Engineer: The target is a thioesterase, with this sequence: MNKKSIKATHKTRDQFSFFLKIQTRWADNDLYGHVNNVTYYSYFDTAANSFLIQHVGFDIHHSPIIGLVVDSACCFFQELSFPEIIEVGVAISKIGNSSLTYELAIFKEKHHQPSAQGHFVHVFVDRTTRKSTTIPENMREILNKYML

The starting design is a 65-residue minibinder: GRRPPVTITVSPNEKSFSVDFGSDDADEAYRAVLDELDRLEAEPDSPEVRHKRAILRYFARRLRQ

Predicted structure:
Amino acid sequence: MNKKSIKATHKTRDQFSFFLKIQTRWADNDLYGHVNNVTYYSYFDTAANSFLIQHVGFDIHHSPIIGLVVDSACCFFQELSFPEIIEVGVAISKIGNSSLTYELAIFKEKHHQPSAQGHFVHVFVDRTTRKSTTIPENMREILNKYML
Amino acid sequence: GRRPPVTITVSPNEKSFSVDFGSDDADEAYRAVLDELDRLEAEPDSPEVRHKRAILRYFARRLRQ
């Protein structure tokens, strides 16, 4: 994986099967009237974790393992602004022994082309020791269903 | 062990930004982010430095938890 290079090959809405709808907030806008670039990462973060909760059945309170972000990238194509409603598409591009790579894209309502896209890499770790741990087989089976 | 470097890439022409914490160990990643924040405080102020610090602060909070 080339972690230092972001190639802007546009993902389209039809490449994703999971979407999280997010209402942008007034506080998301910077002084220039657009969503601050750092906030895009929080949208990715929220969508990836929502996917784990809703489709993998991840119990954020009791799971003995947690996913920690160790790599991320975002390519910005179009500005976003409050009060737009966005949809964040989530798909899986790689399942390693302890790691999971999400492909993520942000779409404005009814738009086929993304306003931004990028990736997150989670490493799953033991909640107590914080050392990396193998992705459980039942979780891996579910994740395979969402591979690009 | 040796602490891996934190990598932050900004491409103004592509409006892209990437962050690699250089470790799949959460404690090492967190400390690497903190070290990079300290290094950036010594850099001359610029929009790029401010952007890097903002993103690293965001991820530092996520890694601490």

Where do they meet?

Analyst: The binder's second strand pairs with a target strand through backbone hydrogen bonds to Val70, Ser72, Cys74 and Phe76. Its second helix lies against target helix residues Asn37, Val38, Tyr41, Ser42 and Asp45. Its first helix and the preceding loop reach target Leu68, Val123, Arg130 and Lys131. All structures and binding effects here are computed rather than measured, and may be mistaken.

Engineer: Call the running best the reference, beginning with this design. How does S16I+D20K compare?

Analyst: It probably matches the reference, which stays. On the binder's second strand, Ile16 rests against target Cys75 just as serine does. Lys20 replaces an aspartate uncomfortably close to target Asp71 and packs against that residue. Relieving like charges sounds useful, but the pair brings no evident gain.

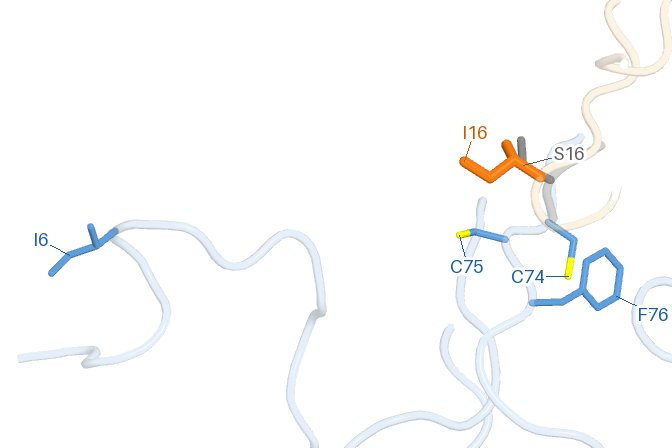
S16I is shown with the old side chain gray, the new one orange, and target Ile6, Cys74, Cys75 and Phe76 blue. Only one of the repeated predictions is pictured each time, with dashes for its possible hydrogen bonds; the description keeps to bonds found in a majority of the models.

Engineer: What does A29Q do to recognition of the target?

Analyst: Predicted recognition suffers, so the variant is dropped. Ala29, in the binder's first helix, has no steady target contact. With the larger, polar glutamine, the binder cannot be placed reliably, so contacts do not explain the loss.

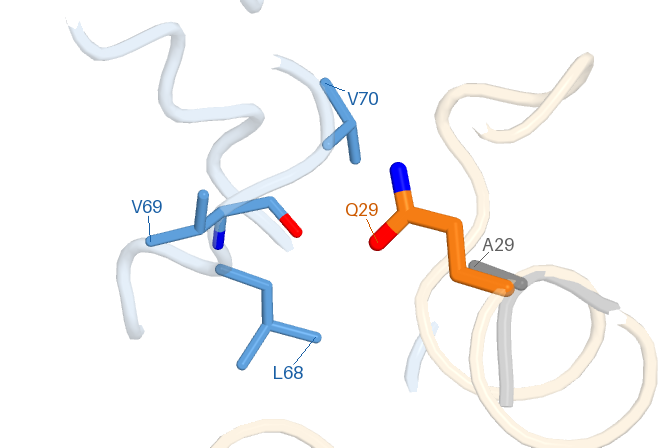
A29Q is laid onto the earlier design's pose beside target Leu68, Val69 and Val70.

Engineer: What is the expected binding consequence of Y58K?

Analyst: Decline. Tyr58, in the binder's second helix, lies against target Val38, Tyr41, Ser42 and Asp45, and hydrogen-bonds to Asp45. Lysine could in principle pair with that acid, but no dependable pose emerges. A flexible chain may be a poor substitute for a broad ring. Tyrosine stays.

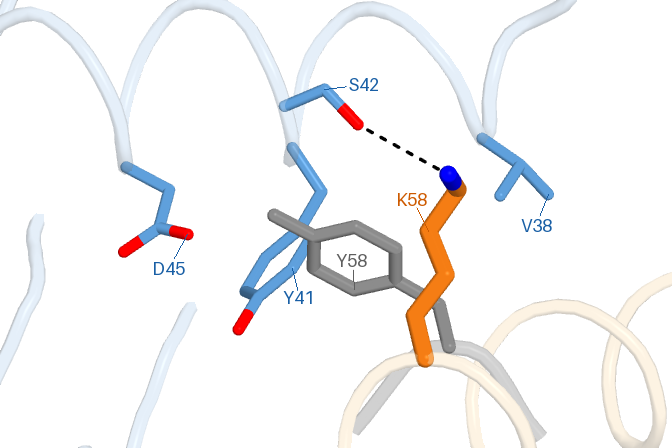
Y58K is shown with target Val38, Tyr41, Ser42 and Asp45.

Engineer: Evaluate Y58R against the reference.

Analyst: It probably underperforms and is set aside. Arginine offers a flat, positively charged group in place of the ring, yet the pose is again uncertain. I infer that covering this part of the target helix matters more than offering Asp45 another charge, since binder Arg62 already pairs with it.

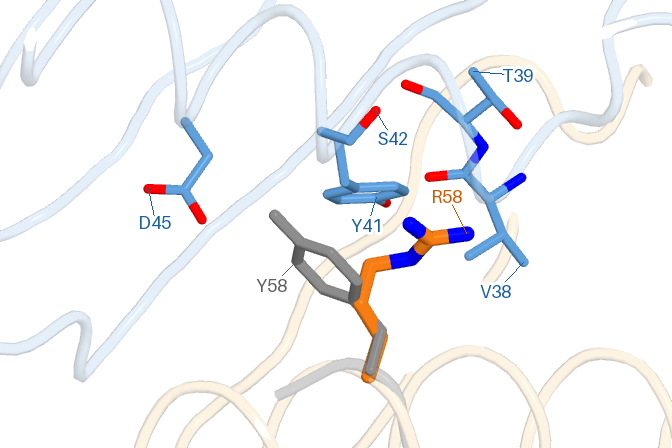
Y58R is overlaid on the earlier pose near target Val38, Tyr41, Ser42 and Asp45.

Engineer: Help me understand how F17M+Y58F affects recognition.

Analyst: Recognition is predicted to improve, making this the reference. Met17 preserves the binder strand's backbone bonds to target Tyr41 and Cys74 and adds packing against Tyr41. Binder Phe58 gives up the hydrogen bond to target Asp45 but still covers Tyr41, Ser42 and Asp45, while binder Ile55 gains contact with target Val38. The hydroxyl seems dispensable, though neither mutation can be credited alone.

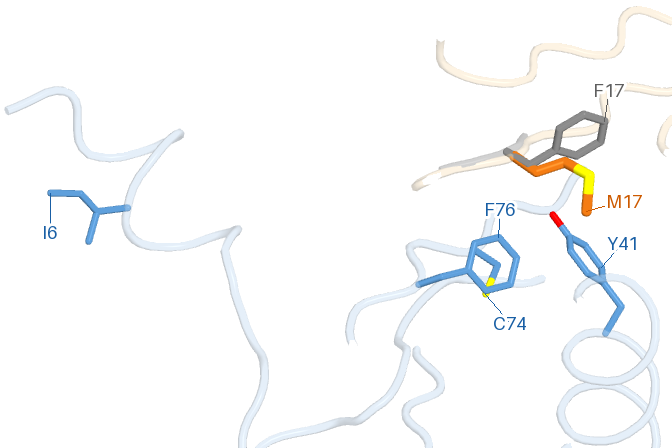
F17M is shown with target Ile6, Tyr41, Cys74 and Phe76.

Engineer: Give me a one-word prediction for F21Y+A26Y.

Analyst: Decline. Binder Phe21 packs against target Val69 and Val70 within the strand pairing, and Ala26, in the first helix, sits against target Arg130. Adding a hydroxyl to one and a whole ring to the other might crowd the interface, but without a trustworthy pose that is conjecture. Neither is kept.

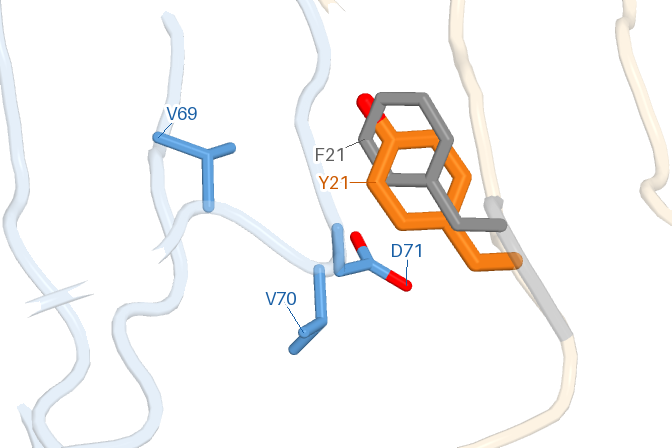
F21Y is shown with target Val69, Val70 and Asp71.

Engineer: How does H51R+R64Y measure up?

Analyst: It probably outperforms the reference, and both mutations carry forward. His51, in the binder's second helix, only grazes target Val38, and arginine there has no stable partner. At binder loop position 64, tyrosine brushes target Arg130, whereas arginine makes no lasting contact. Such faint contacts do not explain the gain.

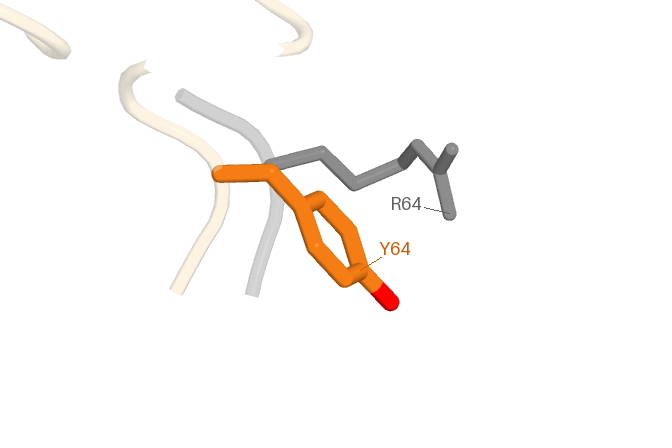
R64Y is shown with no target residue near enough to draw.

Engineer: What happens to recognition with M17F+Q65R?

Analyst: It is expected to suffer, so the reference stands. Binder Met17 now packs against target Asn37, Tyr41 and Phe76; phenylalanine keeps the backbone bonds but packs only against Tyr41. The binder's terminal Arg65 skims target Arg130, as glutamine does, and also Ile66. Elsewhere, binder Phe21 and Phe59 gain packing, but Asp25 loses its salt bridge to target Lys131, and Ala26 its contact with target Arg130.

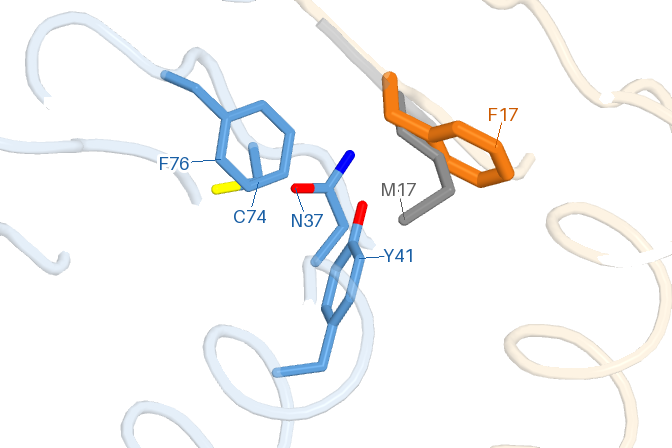
M17F is shown with target Asn37, Tyr41, Cys74 and Phe76.

Engineer: And the predicted effect of K15R?

Analyst: None. Either residue in this binder loop bonds to target Phe76 backbone to backbone, which plausibly makes the choice between two long, positive side chains unimportant. Lysine remains.

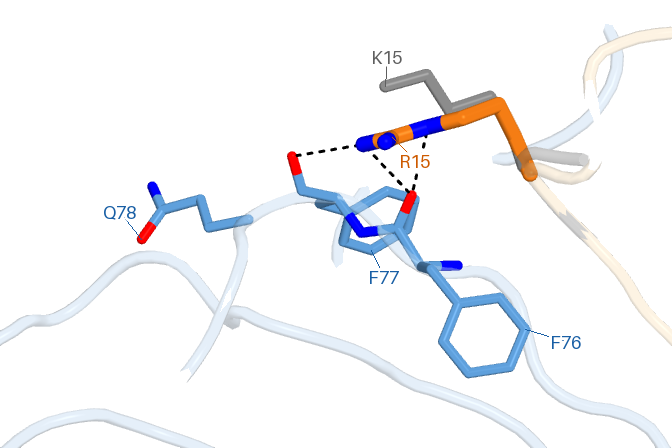
K15R is shown with target Phe76, Phe77 and Gln78.

Engineer: Assess M17F+A54E against the reference.

Analyst: It probably underperforms and is discarded. Binder Phe17 packs against target Tyr41 and Phe76 but lacks methionine's contact with Asn37. In the second helix, Glu54 presses a charged side chain against nonpolar target Val38, which alanine hardly reaches. The binder's Asp25 and Ala26 again lose their links to target Lys131 and Arg130. That repetition casts suspicion on M17F, although neither variant isolates it.

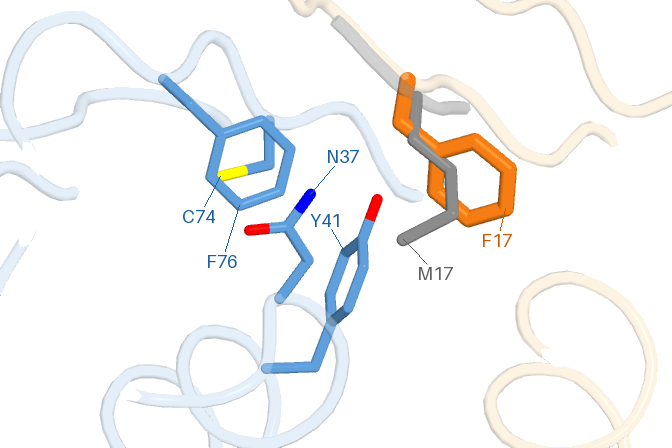
M17F appears beside target Asn37, Tyr41, Cys74 and Phe76.

Engineer: How well does A54I+Q65E recognise the target?

Analyst: Modelled recognition suffers, and neither mutation is adopted. The pose shifts: binder position 54 leaves target Val38, with isoleucine meeting target Ile53 and Asp59 and making a backbone hydrogen bond to His61. Binder Glu65 loses glutamine's light touch on target Arg130, and the same Asp25 and Ala26 contacts disappear. A bulky, branched residue may fit poorly in the original arrangement.

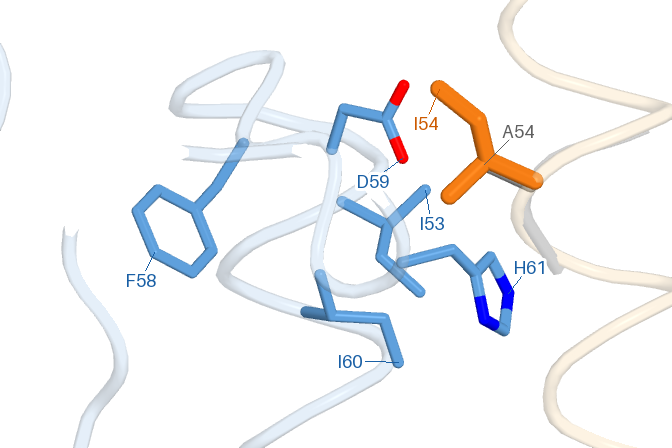
A54I is shown with the old binder laid onto the new pose, near target Ile53, Asp59 and His61.

Engineer: Sum up S16Y+D20S+D25N briefly.

Analyst: Improvement, predicted to be large; this becomes the reference. On the binder strand, Tyr16 extends beyond target Cys75 to Ile6 and Ala73, and Ser20 replaces the like-charge encounter with target Asp71 by a hydrogen bond. In the loop, Asn25 trades the salt bridge to target Lys131 for glancing contacts. Its neighbours gain hydrogen bonds, Asp24 to target Ser132 and Ala26 to the backbone of target Arg130. Broader packing and better polar matching may both contribute, but their shares cannot be separated.

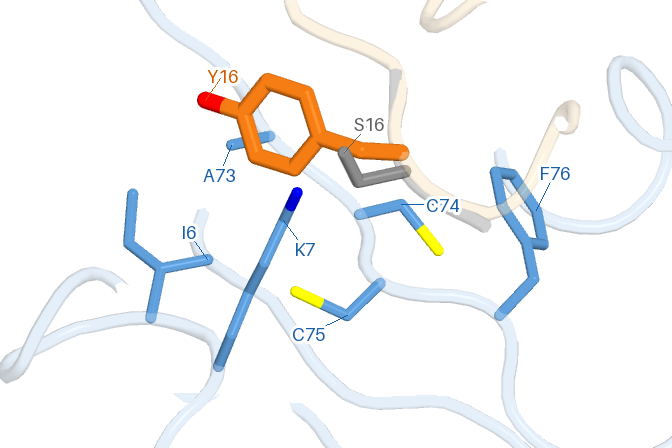
S16Y is shown with target residues including Ile6, Ala73 and Cys75.

Engineer: Where does D24L+A54G+F59Y stand?

Analyst: It probably falls below the reference, which is retained. Binder Leu24 keeps contact with target Val123 but loses the packing and hydrogen bond at Ser132. In the second helix, Gly54 scarcely reaches target Val38, where alanine now packs, and glycine also tends to loosen helices. Binder Tyr59 stays on target Val69 and bonds to Ser72 but leaves Tyr41, while binder Phe58 loses target Ser42. Thinner packing between the helices is a plausible cause.

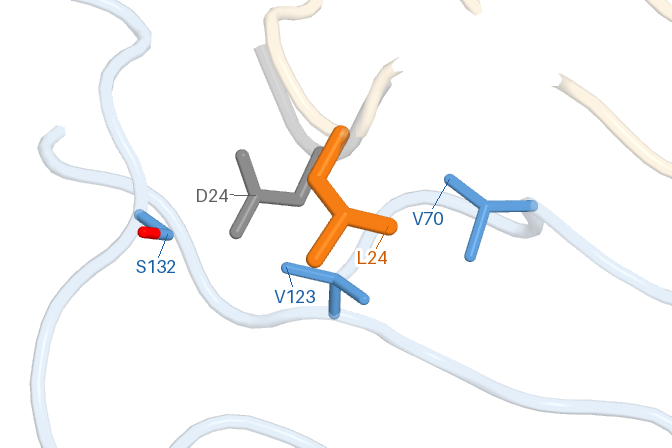
D24L is shown with target Val70, Val123 and Ser132.

Engineer: Could you explain the effect of E14L on recognition?

Analyst: Computed recognition improves, and the mutation joins the reference. Glu14, in a binder loop, has a backbone hydrogen bond to target Asn37, whereas leucine merely brushes Asn37 and Phe76. A nonpolar side chain may suit the neighbourhood of that ring, but the contacts alone do not account for the gain.

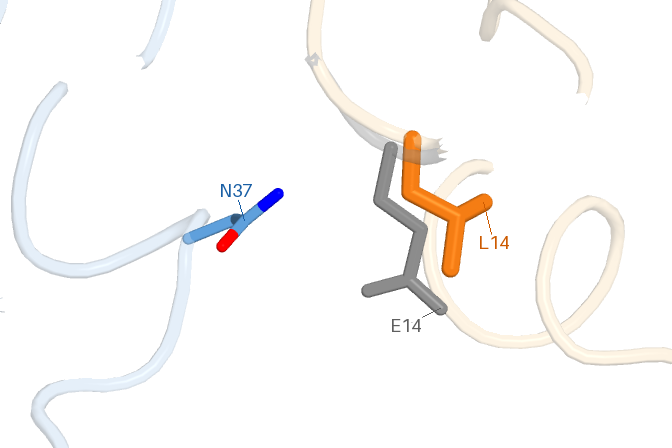
E14L is shown with target Asn37.

Engineer: A verdict on the expected binding change with Y16H+D24E?

Analyst: None. Binder Tyr16 rests on target Lys4, Ala73 and Cys75, while the smaller histidine only skims Cys74, Cys75 and Phe76. Binder Glu24 reproduces aspartate's contacts with target Val123 and Ser132, hydrogen bond included. The lighter strand packing has no apparent cost in this pair, and the reference is unchanged.

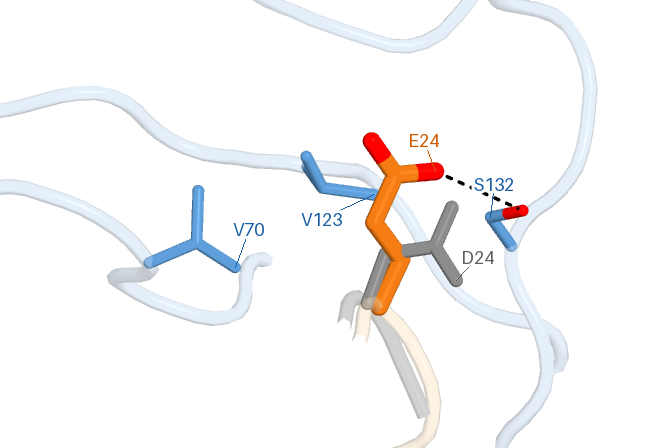
D24E is shown with target Val70, Val123 and Ser132.

Engineer: Evaluate D24V+A29Q against the reference.

Analyst: It probably outperforms the reference and replaces it. Binder Val24 keeps the packing against target Val123, a nonpolar match, while giving up Ser132. Where alanine has no steady contact, binder Gln29 lies against target Leu68 and hydrogen-bonds to the backbone of Val69. A29Q alone fares worse in the starting design, so its value seems to depend on Val24 or the other accumulated mutations.

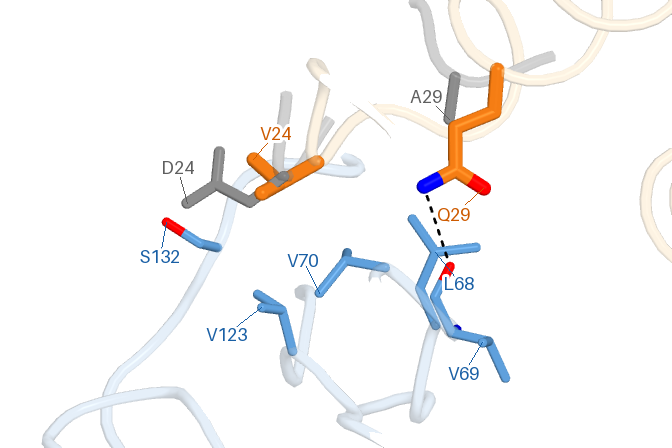
D24V+A29Q is shown with target Leu68, Val69, Val70, Val123 and Ser132.

Engineer: Which design is best overall?

Analyst: That variant, which is predicted to bind far better than the start and has a confidently modelled interface. It carries E14L+S16Y+F17M+D20S+D24V+D25N+A29Q+H51R+Y58F+R64Y, giving this sequence: GRRPPVTITVSPNLKYMSVSFGSVNADEQYRAVLDELDRLEAEPDSPEVRRKRAILRFFARRLYQ

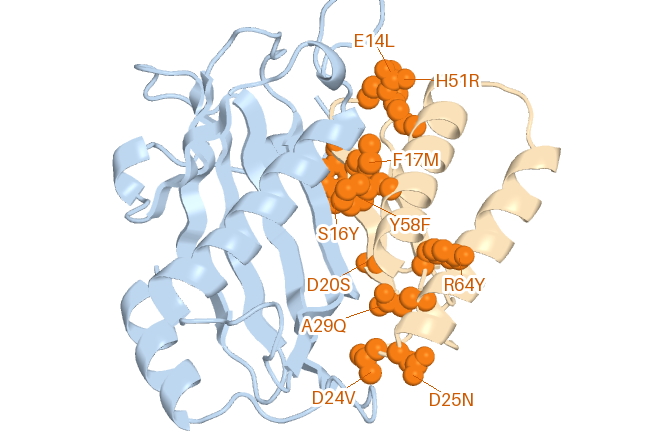
The final complex shows the target pale blue and the binder pale orange, with side chains that differ from the start as orange spheres.

Engineer: What does this target want from a binder?

Analyst: The predictions favor a paired strand, with binder positions 15, 17, 19 and 21 bonding to the backbone of target Phe76, Cys74, Ser72 and Val70. Along it, they favor a ring at 16, flexible methionine at 17 and a small, neutral hydrogen-bonding residue at 20, facing target Asp71. Leucine is preferred to glutamate at nearby 14.

Against the target helix, they favor alanine at binder 54, nonpolar Ile55, Phe58 and Phe59 around target Val38 and Tyr41, and Arg62 paired with target Asp45. Binder Val24, Asp27 and Gln29 complete the interface at target Val123, Arg130 and Leu68 respectively.

They argue most directly against replacing the ring at binder 58 with a positive side chain. Phenylalanine at 17, tyrosine at 21, 26 or 59, and glycine, glutamate or isoleucine at 54 also look unpromising, although these cautions, like most of the preferences, rest on mutations made together.